Nanobody substitutions against a NIPSNAP domain-containing protein

The target, a NIPSNAP domain-containing protein from Actinomycetes: MSTVQLRRYQVKSGEMEGFVERWHLVLPARQQYGFEVLFAFVDRSTNQFVWAVSYEGDSDDFDAAEKRLMESPEGAAIRAEYQAADHRGRLPVELLDDMFITKVDVLHQIWPTT

The starting nanobody, numbered sequentially along its chain: EVQLVESGGGLVRAGGSLRLSCAASLRTSSGIRSTFGWFRQDPGKEREFVAAIIWQRDFTSYPDSVKGRFTISKDNARNAVYLQMNNLKPEDTAVYYCAVVLIDKPRPSLATYWGQGTQVTVSS

Backbone model:
């Protein structure tokens, strides 16, 4: 049983490459703490970045794992990165027009069958 | 390899101040980023994040429990980070650890190094 978090970010015009670069910097810490990236795509037609992570367990297990990550040294680096301005003085959230985060207790996988 | 050496711990009365130091031997290479942090731990409890600084961006982060009382800073010339702890309370009593997280940017990977710890004791 896995809990999945789907994230969809509406990125400002011209900012996608910078946003993806910063996203890459925080990815290894999530992987180290048991989060698996299911996919990560740039949708050029809408200028959205869409990605999903899973963790084995229910929603409470997911939240506990994320707390352990954020309280770790690796998580401190993530928090510091989220609060760090780029060369133009802009935080990662300032590169977005909108952000949609949906946690799903279990994705019902219909293809391929497990 | 990175070696971290903490100093500056000790006994202090409530309301007092201490300054912890963490000297780092750090090999630089193109593309390596580093984040230094201070953490603390009481026996039998989980360690607690205290402060972080991104070396290359001079950005700092703190949890609410120490914000406004603690300040992390760096010294480029000495390759060192400091933790200035003001208005200390008995609940700040802990072993304080310096840590560094390195990210090898051309091939993203994390390496975490820890110091041996320095005891801070705050008496009533």
């Amino acid at each position: 049983m896995s809990t999945v978090q789907l994230r969809r970010y509406q990125v400002k015009s011209g900012e996608m490459e910078g946003f993806v670069e910063r996203w890459h910097l925080v990815l290894p810490a999530r992987q180290q703490y048991g989060f698996e990236v299911l996919f990560a795509f740039v949708d050029r037609s809408t200028n959205q970045f869409v990605w999903a992570v899973s963790y084995e367990g229910d929603s409470d297990d997911f939240d506990a794992a994320e707390k352990r990550l954020m309280e770790s040294p690796e998580g401190a680096a993530i928090r510091a990165e989220y609060q760090a301005a780029d060369h133009r003085g802009r935080l990662p959230v300032e590169l977005l027009d909108d952000m949609f985060i949906t946690k799903v207790d279990v994705l019902h996988q219909i293809w391929p069958t497990t | 390899e990175v070696q971290l050496v903490e100093s500056g711990g000790g006994l202090v009365r409530a309301g007092g101040s201490l300054r912890l130091s963490c000297a780092a031997s750090l090999r630089t290479s193109s593309g390596i980023r580093s984040t230094f942090g201070w953490f603390r731990q009481d026996p039998g409890k989980e360690r607690e994040f205290v402060a972080a600084i991104i070396w290359q961006r001079d950005f700092t982060s703190y949890p609410d429990s120490v914000k406004g009382r603690f300040t992390i800073s760096k010294d480029n010339a000495r390759n060192a980070v400091y933790l200035q702890m003001n208005n200390l309370k008995p609940e700040d009593t802990a072993v304080y650890y310096c840590a560094v997280v390195l990210i090898d940017k051309p091939r993203p990977s994390l390496a975490t190094y820890w110091g041996q710890g320095t005891q801070v004791t705050v008496s009533s």

All structures and binding effects described here were computed, and none was measured.

Step 1. The L110T variant's affinity for the target was estimated to be far lower than that of the starting design, the first running best. In CDR3, L110 had packed against target P28, A29 and E74, whereas the variant could not be docked reliably. Threonine is shorter and more polar, and probably covered this patch poorly. Like every variant that fell short, it was dropped.

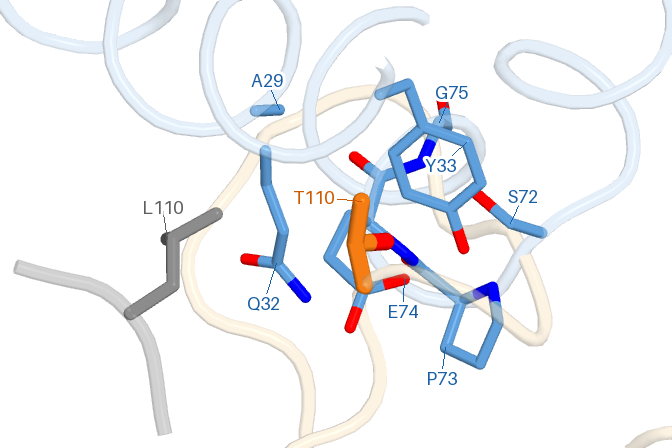
L110T overlaid on the earlier pose near target A29, P73 and E74, with the old side chain gray, the new one orange and target residues blue. Each close-up shows one of several predicted models, with close polar atoms joined by dashes; some don't hold up in repeat predictions, and the text doesn't count them.

Step 2. With F59I+I103L, the binder was predicted to bind much less avidly. F59 in CDR2 had rested on target A80, Q83 and A84, while I103 in CDR3 only grazed target L25. No dependable placement emerged. Losing the broad aromatic ring seemed the likelier cause, but the pair was not separated.

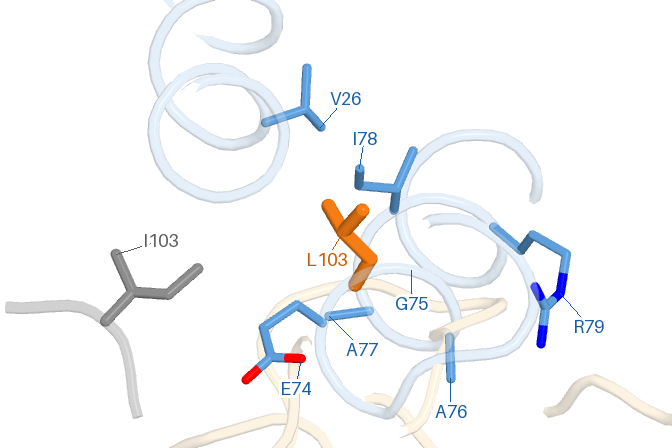
I103L overlaid on the earlier pose, near target V26, A77 and I78.

Step 3. In the I103D variant, modelled recognition of the target was far poorer than in the running best. Despite I103's marginal contact with target L25, aspartate left the binding position uncertain. A carboxylate is costly to strip of water beside a leucine, and nearby acidic target residues may have repelled it.

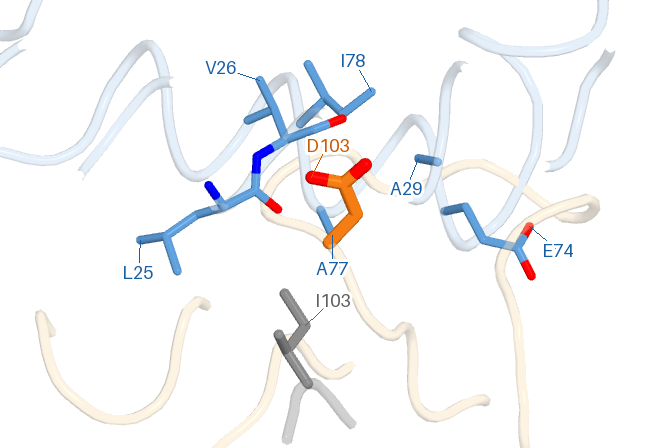
I103D overlaid on the earlier pose, near target L25, E74 and I78.

Step 4. The L110I variant's affinity was estimated to be higher than that of the running best. Isoleucine kept the contacts with target P28, A29 and E74 and also reached I78, while binder K105 gained a salt bridge with target E81. Threonine shares isoleucine's branching, so the contrast with step 1 suggested that hydrophobic bulk mattered here. This variant became the running best.

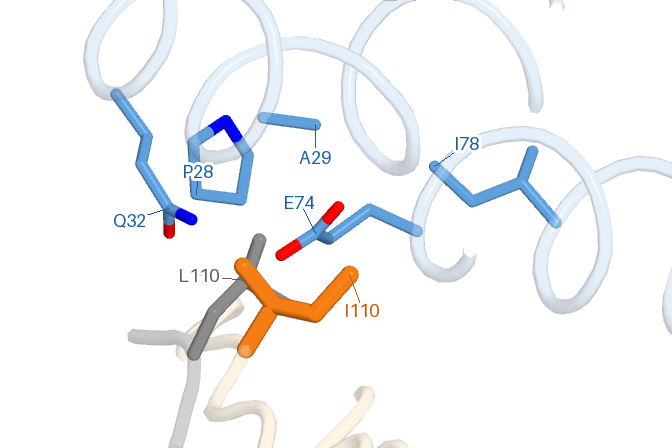
L110I among target P28, A29, E74 and I78.

Step 5. With I54L+P108Y, the binder was expected to bind more avidly. In CDR3, P108 had touched target P28, whereas tyrosine lay against H24 and L25, plausibly a good surface for a large ring. In CDR2, residue 54 kept target A80 but lost E81. Among other shifts, binder R57 gained a hydrogen bond to the backbone of target A85. Neither substitution could be credited alone, and both were carried forward with I110.

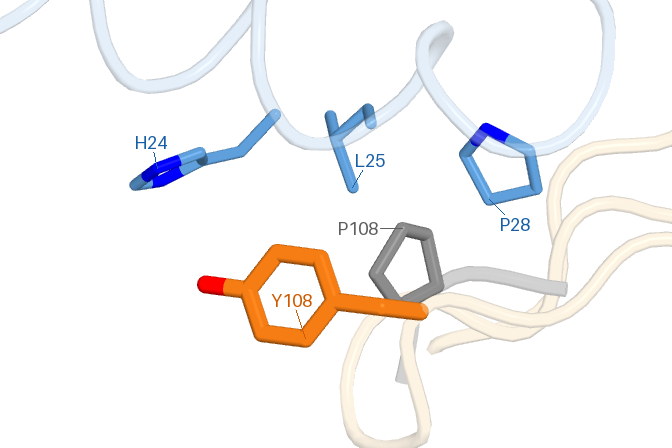
P108Y beside target H24, L25 and P28.

Step 6. In the L54I+S109T variant, predicted recognition was much poorer than in the running best. Binder residue 54 packed on target A80 either way, and residue 109 in CDR3 had no stable contact before or after. Binder T112 stopped packing on target E74, but that hardly explained so large a drop.

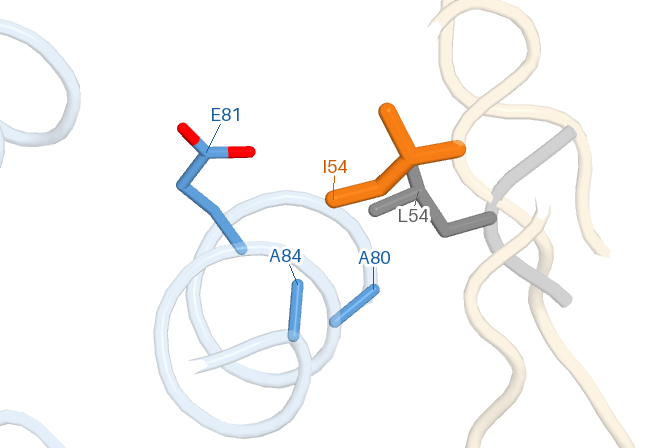
L54I near target A80, E81 and A84.

Step 7. The R33Y+F59T+Y108Q+I110L variant's affinity was estimated to be far below that of the running best, and its placement was unreliable. The substitutions removed the CDR1 salt bridge from R33 to target E81, the F59 ring on target A80, Q83 and A84, and the Y108 ring on target H24 and L25. They also reshaped the side chain against target P28 and A29. Any of these could have contributed.

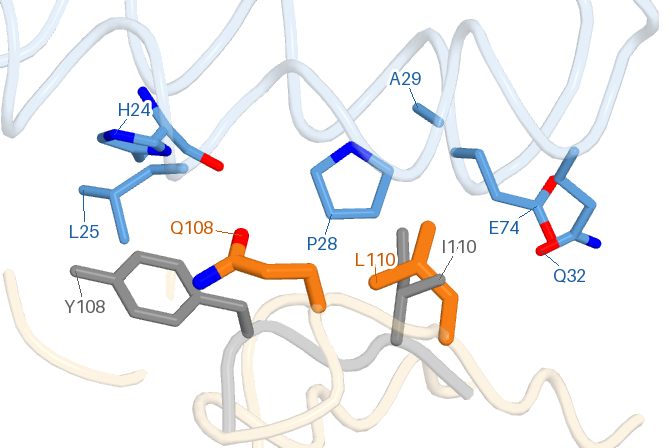
I110L and Y108Q near target H24, L25, P28 and A29.

Step 8. With K105Y, the binder was predicted to bind less avidly. In the running best, this CDR3 lysine packed on target L25. Tyrosine kept that contact and added packing and a hydrogen bond with target E81. However, binder T35 lost target A76, F49 lost target E71, and R57 lost its bond to target A85. Those losses may have outweighed the gains made here and elsewhere.

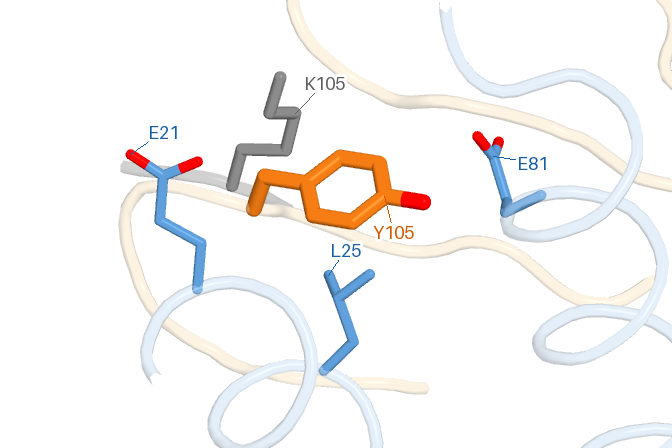
K105Y near target E21, L25 and E81.

Step 9. In the A99E+Y108F variant, computed recognition was far poorer than in the running best. Residue 99 in CDR3 still packed on target P73, but now brought a charge against that nonpolar ring. Phenylalanine at 108 kept target H24 and lost L25, and binder T35, F49 and T112 also shed contacts. Either the new charge or the missing hydroxyl could have been responsible.

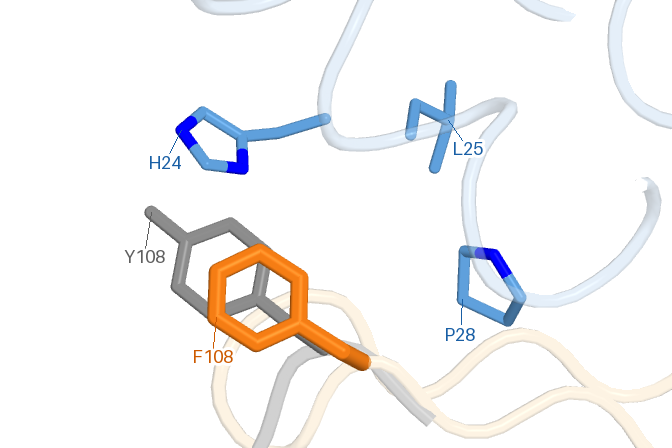
Y108F beside target H24, L25 and P28.

Step 10. The L54I+K105Y+S109T+I110L variant's affinity was estimated to be higher than that of the running best. I54 regained target E81, which Y105 also packed against and hydrogen-bonded while retaining target L25. L110 touched target A29 and E74 instead of P28 and A29, and T109 made no lasting contact. Binder R33 added packing on target E81, and framework F39 reached target E71 and A76.

All four were carried forward with Y108. Yet L54I+S109T and K105Y had fared badly in steps 6 and 8, and I110L undid step 4. Their effects apparently depended on one another, perhaps through how the loops settled around target E81.

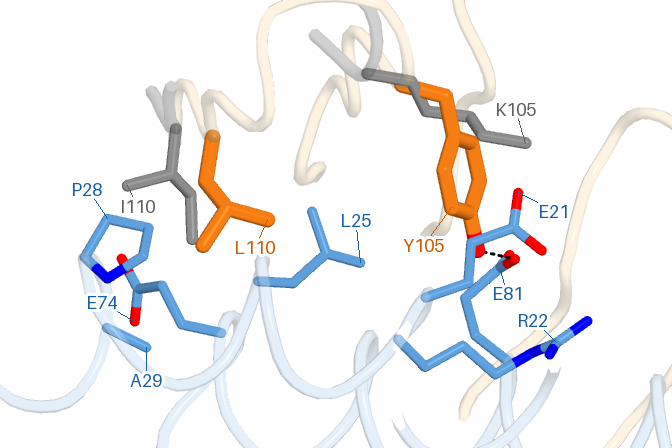
I110L and K105Y near target L25, A29, E74 and E81.

Step 11. With T35W+I54V+I103L+Y108L, the binder was expected to bind less avidly than the new running best. In CDR1, T35 had touched target A77, and tryptophan spread onto P73 and A76 too. L103 added target A77 to L25 and E81. But the shorter V54 only brushed target A80 and E81, L108 lost target H24, and binder F39 left target E71, S72 and A76. The tryptophan may have crowded F39 out, though this was not isolated.

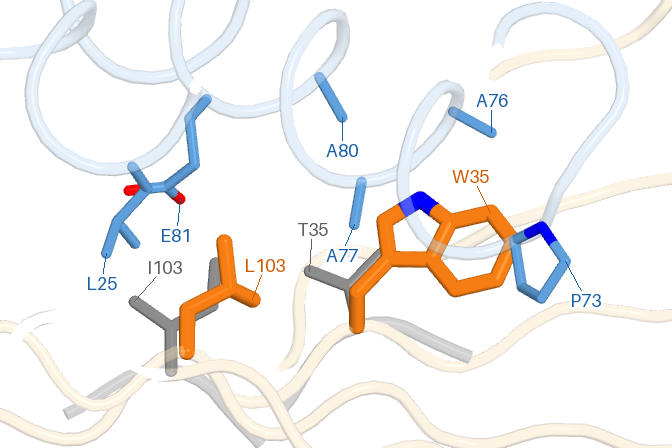
I103L and T35W near target L25, P73, A76, A77 and E81.

Step 12. In the T35I+F59L+V101I+L110I variant, predicted recognition was much poorer than in the running best, with no trustworthy docking. Binder T35 and CDR3's V101 had both met target A77, where larger side chains may have lacked room. F59 had covered target Q83, A84 and G89, and L110 had met target A29 and E74. Since L110I had helped earlier, the other substitutions were the more natural suspects, though the background had changed.

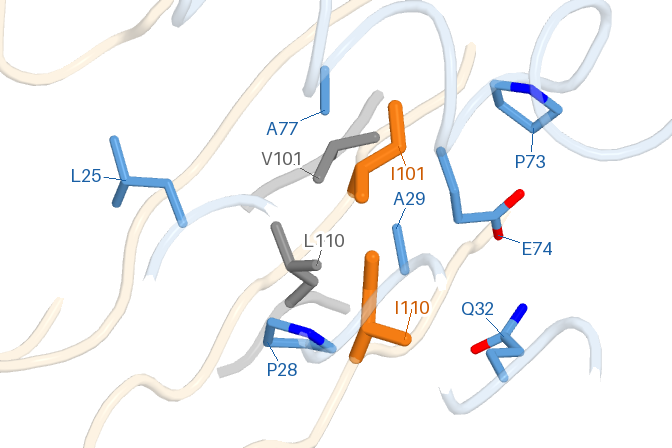
L110I and V101I near target P28, A29, P73, E74 and A77.

Step 13. The R33E+F59Y+A99E+L110R variant's affinity was estimated to be far lower than that of the running best, and no clear binding position was found. R33E turned a salt-bridge partner of target E81 into a like charge. Binder residues 99 and 110, which had packed on target P73 and on A29 and E74 respectively, became charged too. These changes obscured any effect of the new hydroxyl at 59.

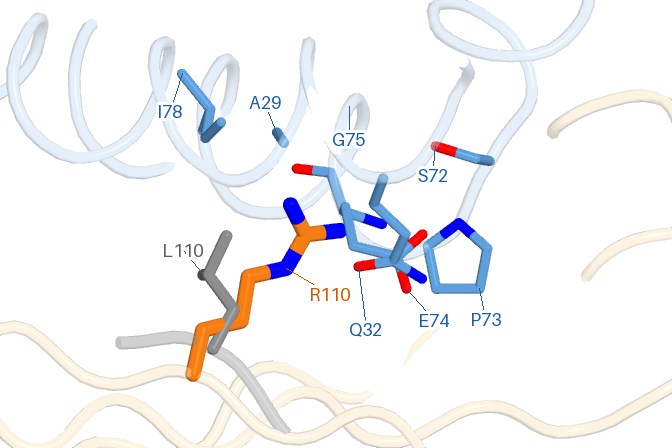
L110R overlaid on the earlier pose, near target A29, Q32, E74 and I78.

Step 14. With T28P+D58G, the binder was predicted to bind far less avidly. Neither binder position, in CDR1 and CDR2 respectively, held a stable contact before or after. Despite some gains elsewhere, binder R33 lost its packing on target E81, and F39 lost target E71 and A76. Proline restricts a backbone and glycine loosens it, so altered loop shapes were a possible cause.

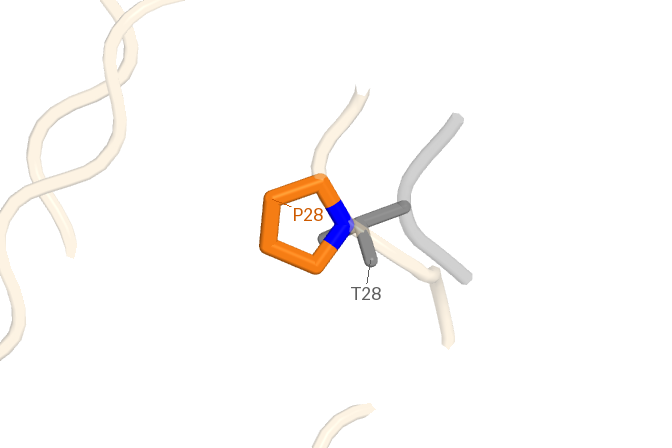
T28P, with no target residue close enough to be drawn.

Step 15. In the S34Y+D58G variant, modelled recognition was far poorer than in the running best. Residue 34 in CDR1, like 58, made no persistent contact in either form, yet binder F39 again lost target E71 and A76, and F49 lost target E71. Two poor results sharing D58G hinted that the aspartate supported CDR2, although it was never changed alone.

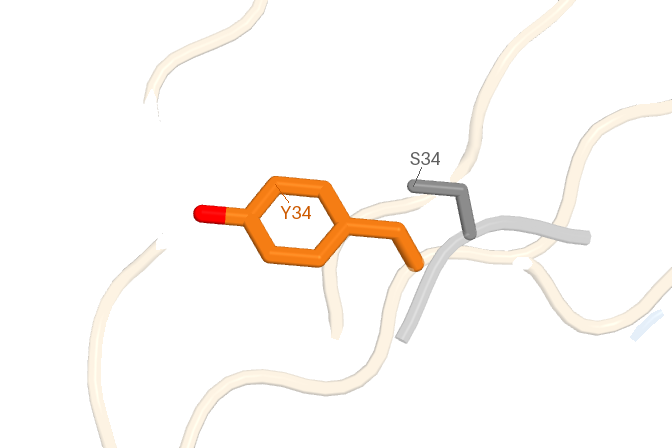
S34Y, with no target residue close enough to be drawn.

Step 16. The S61D variant's affinity was estimated to be much lower than that of the running best. S61 in CDR2 had hydrogen-bonded to target Q83, and with aspartate the complex could not be placed reliably. The larger, charged group probably fitted poorly, and unlike serine it normally cannot donate a hydrogen bond.

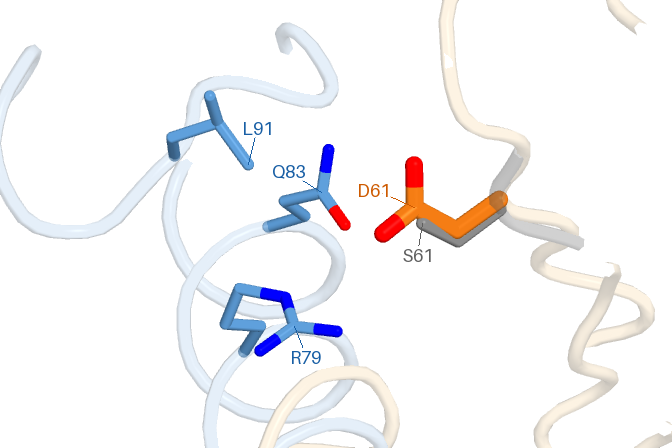
S61D overlaid on the earlier pose, near target R79, Q83 and L91.

Step 17. With T35K, the binder was expected to bind far less avidly. T35 had packed on target A77, and lysine left no credible arrangement of the complex. A long, charged side chain likely found neither room nor a partner against this alanine-rich helix.

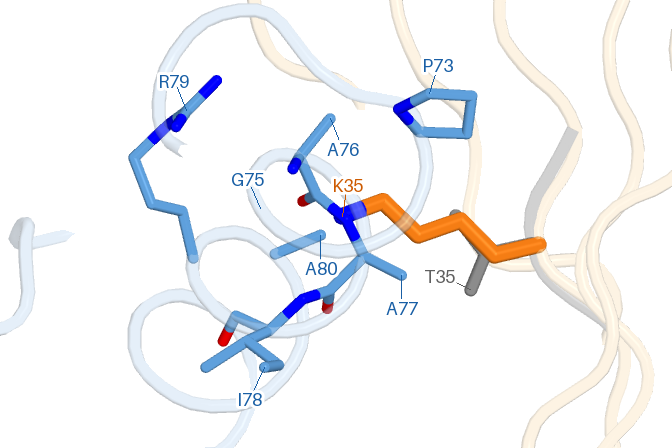
T35K overlaid on the earlier pose, near target P73, A76, A77 and A80.

The best design overall came from step 10 and differed from the start by K105Y+P108Y+S109T. It was predicted to bind far better than the start, with a confidently modelled interface.

Its sequence: EVQLVESGGGLVRAGGSLRLSCAASLRTSSGIRSTFGWFRQDPGKEREFVAAIIWQRDFTSYPDSVKGRFTISKDNARNAVYLQMNNLKPEDTAVYYCAVVLIDYPRYTLATYWGQGTQVTVSS

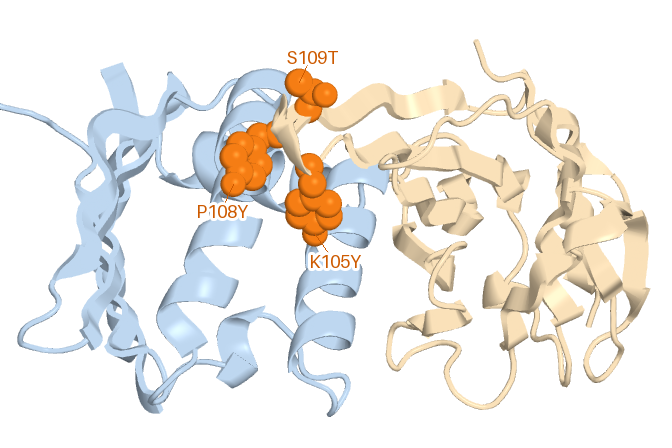
The final complex, with the target pale blue, the binder pale orange and the side chains that differ from the start as orange spheres.

The predictions favored largely uncharged packing along the target's helices. Binder F39, F49 and W114 supplied aromatic cover around target E71 to A76, while compact T35, A99 and V101 fitted against target P73 and A77. Position 110 suited leucine or isoleucine near target A29, depending on context. Tyrosine at 108 covered target H24 and L25, and every variant replacing F59, over target Q83 and A84, fared poorly, although always with other substitutions.

Target E81 gathered a salt bridge from binder R33, packing from I54 and I103, and a hydrogen bond from Y105, a residue favored only in combination. Binder S61 and T112 provided small hydroxyl partners for target Q83 and E74. The predictions argued most directly against aspartate at binder positions 61 and 103, lysine at 35 and threonine at 110, and more tentatively against glutamate at 99 and glycine at 58.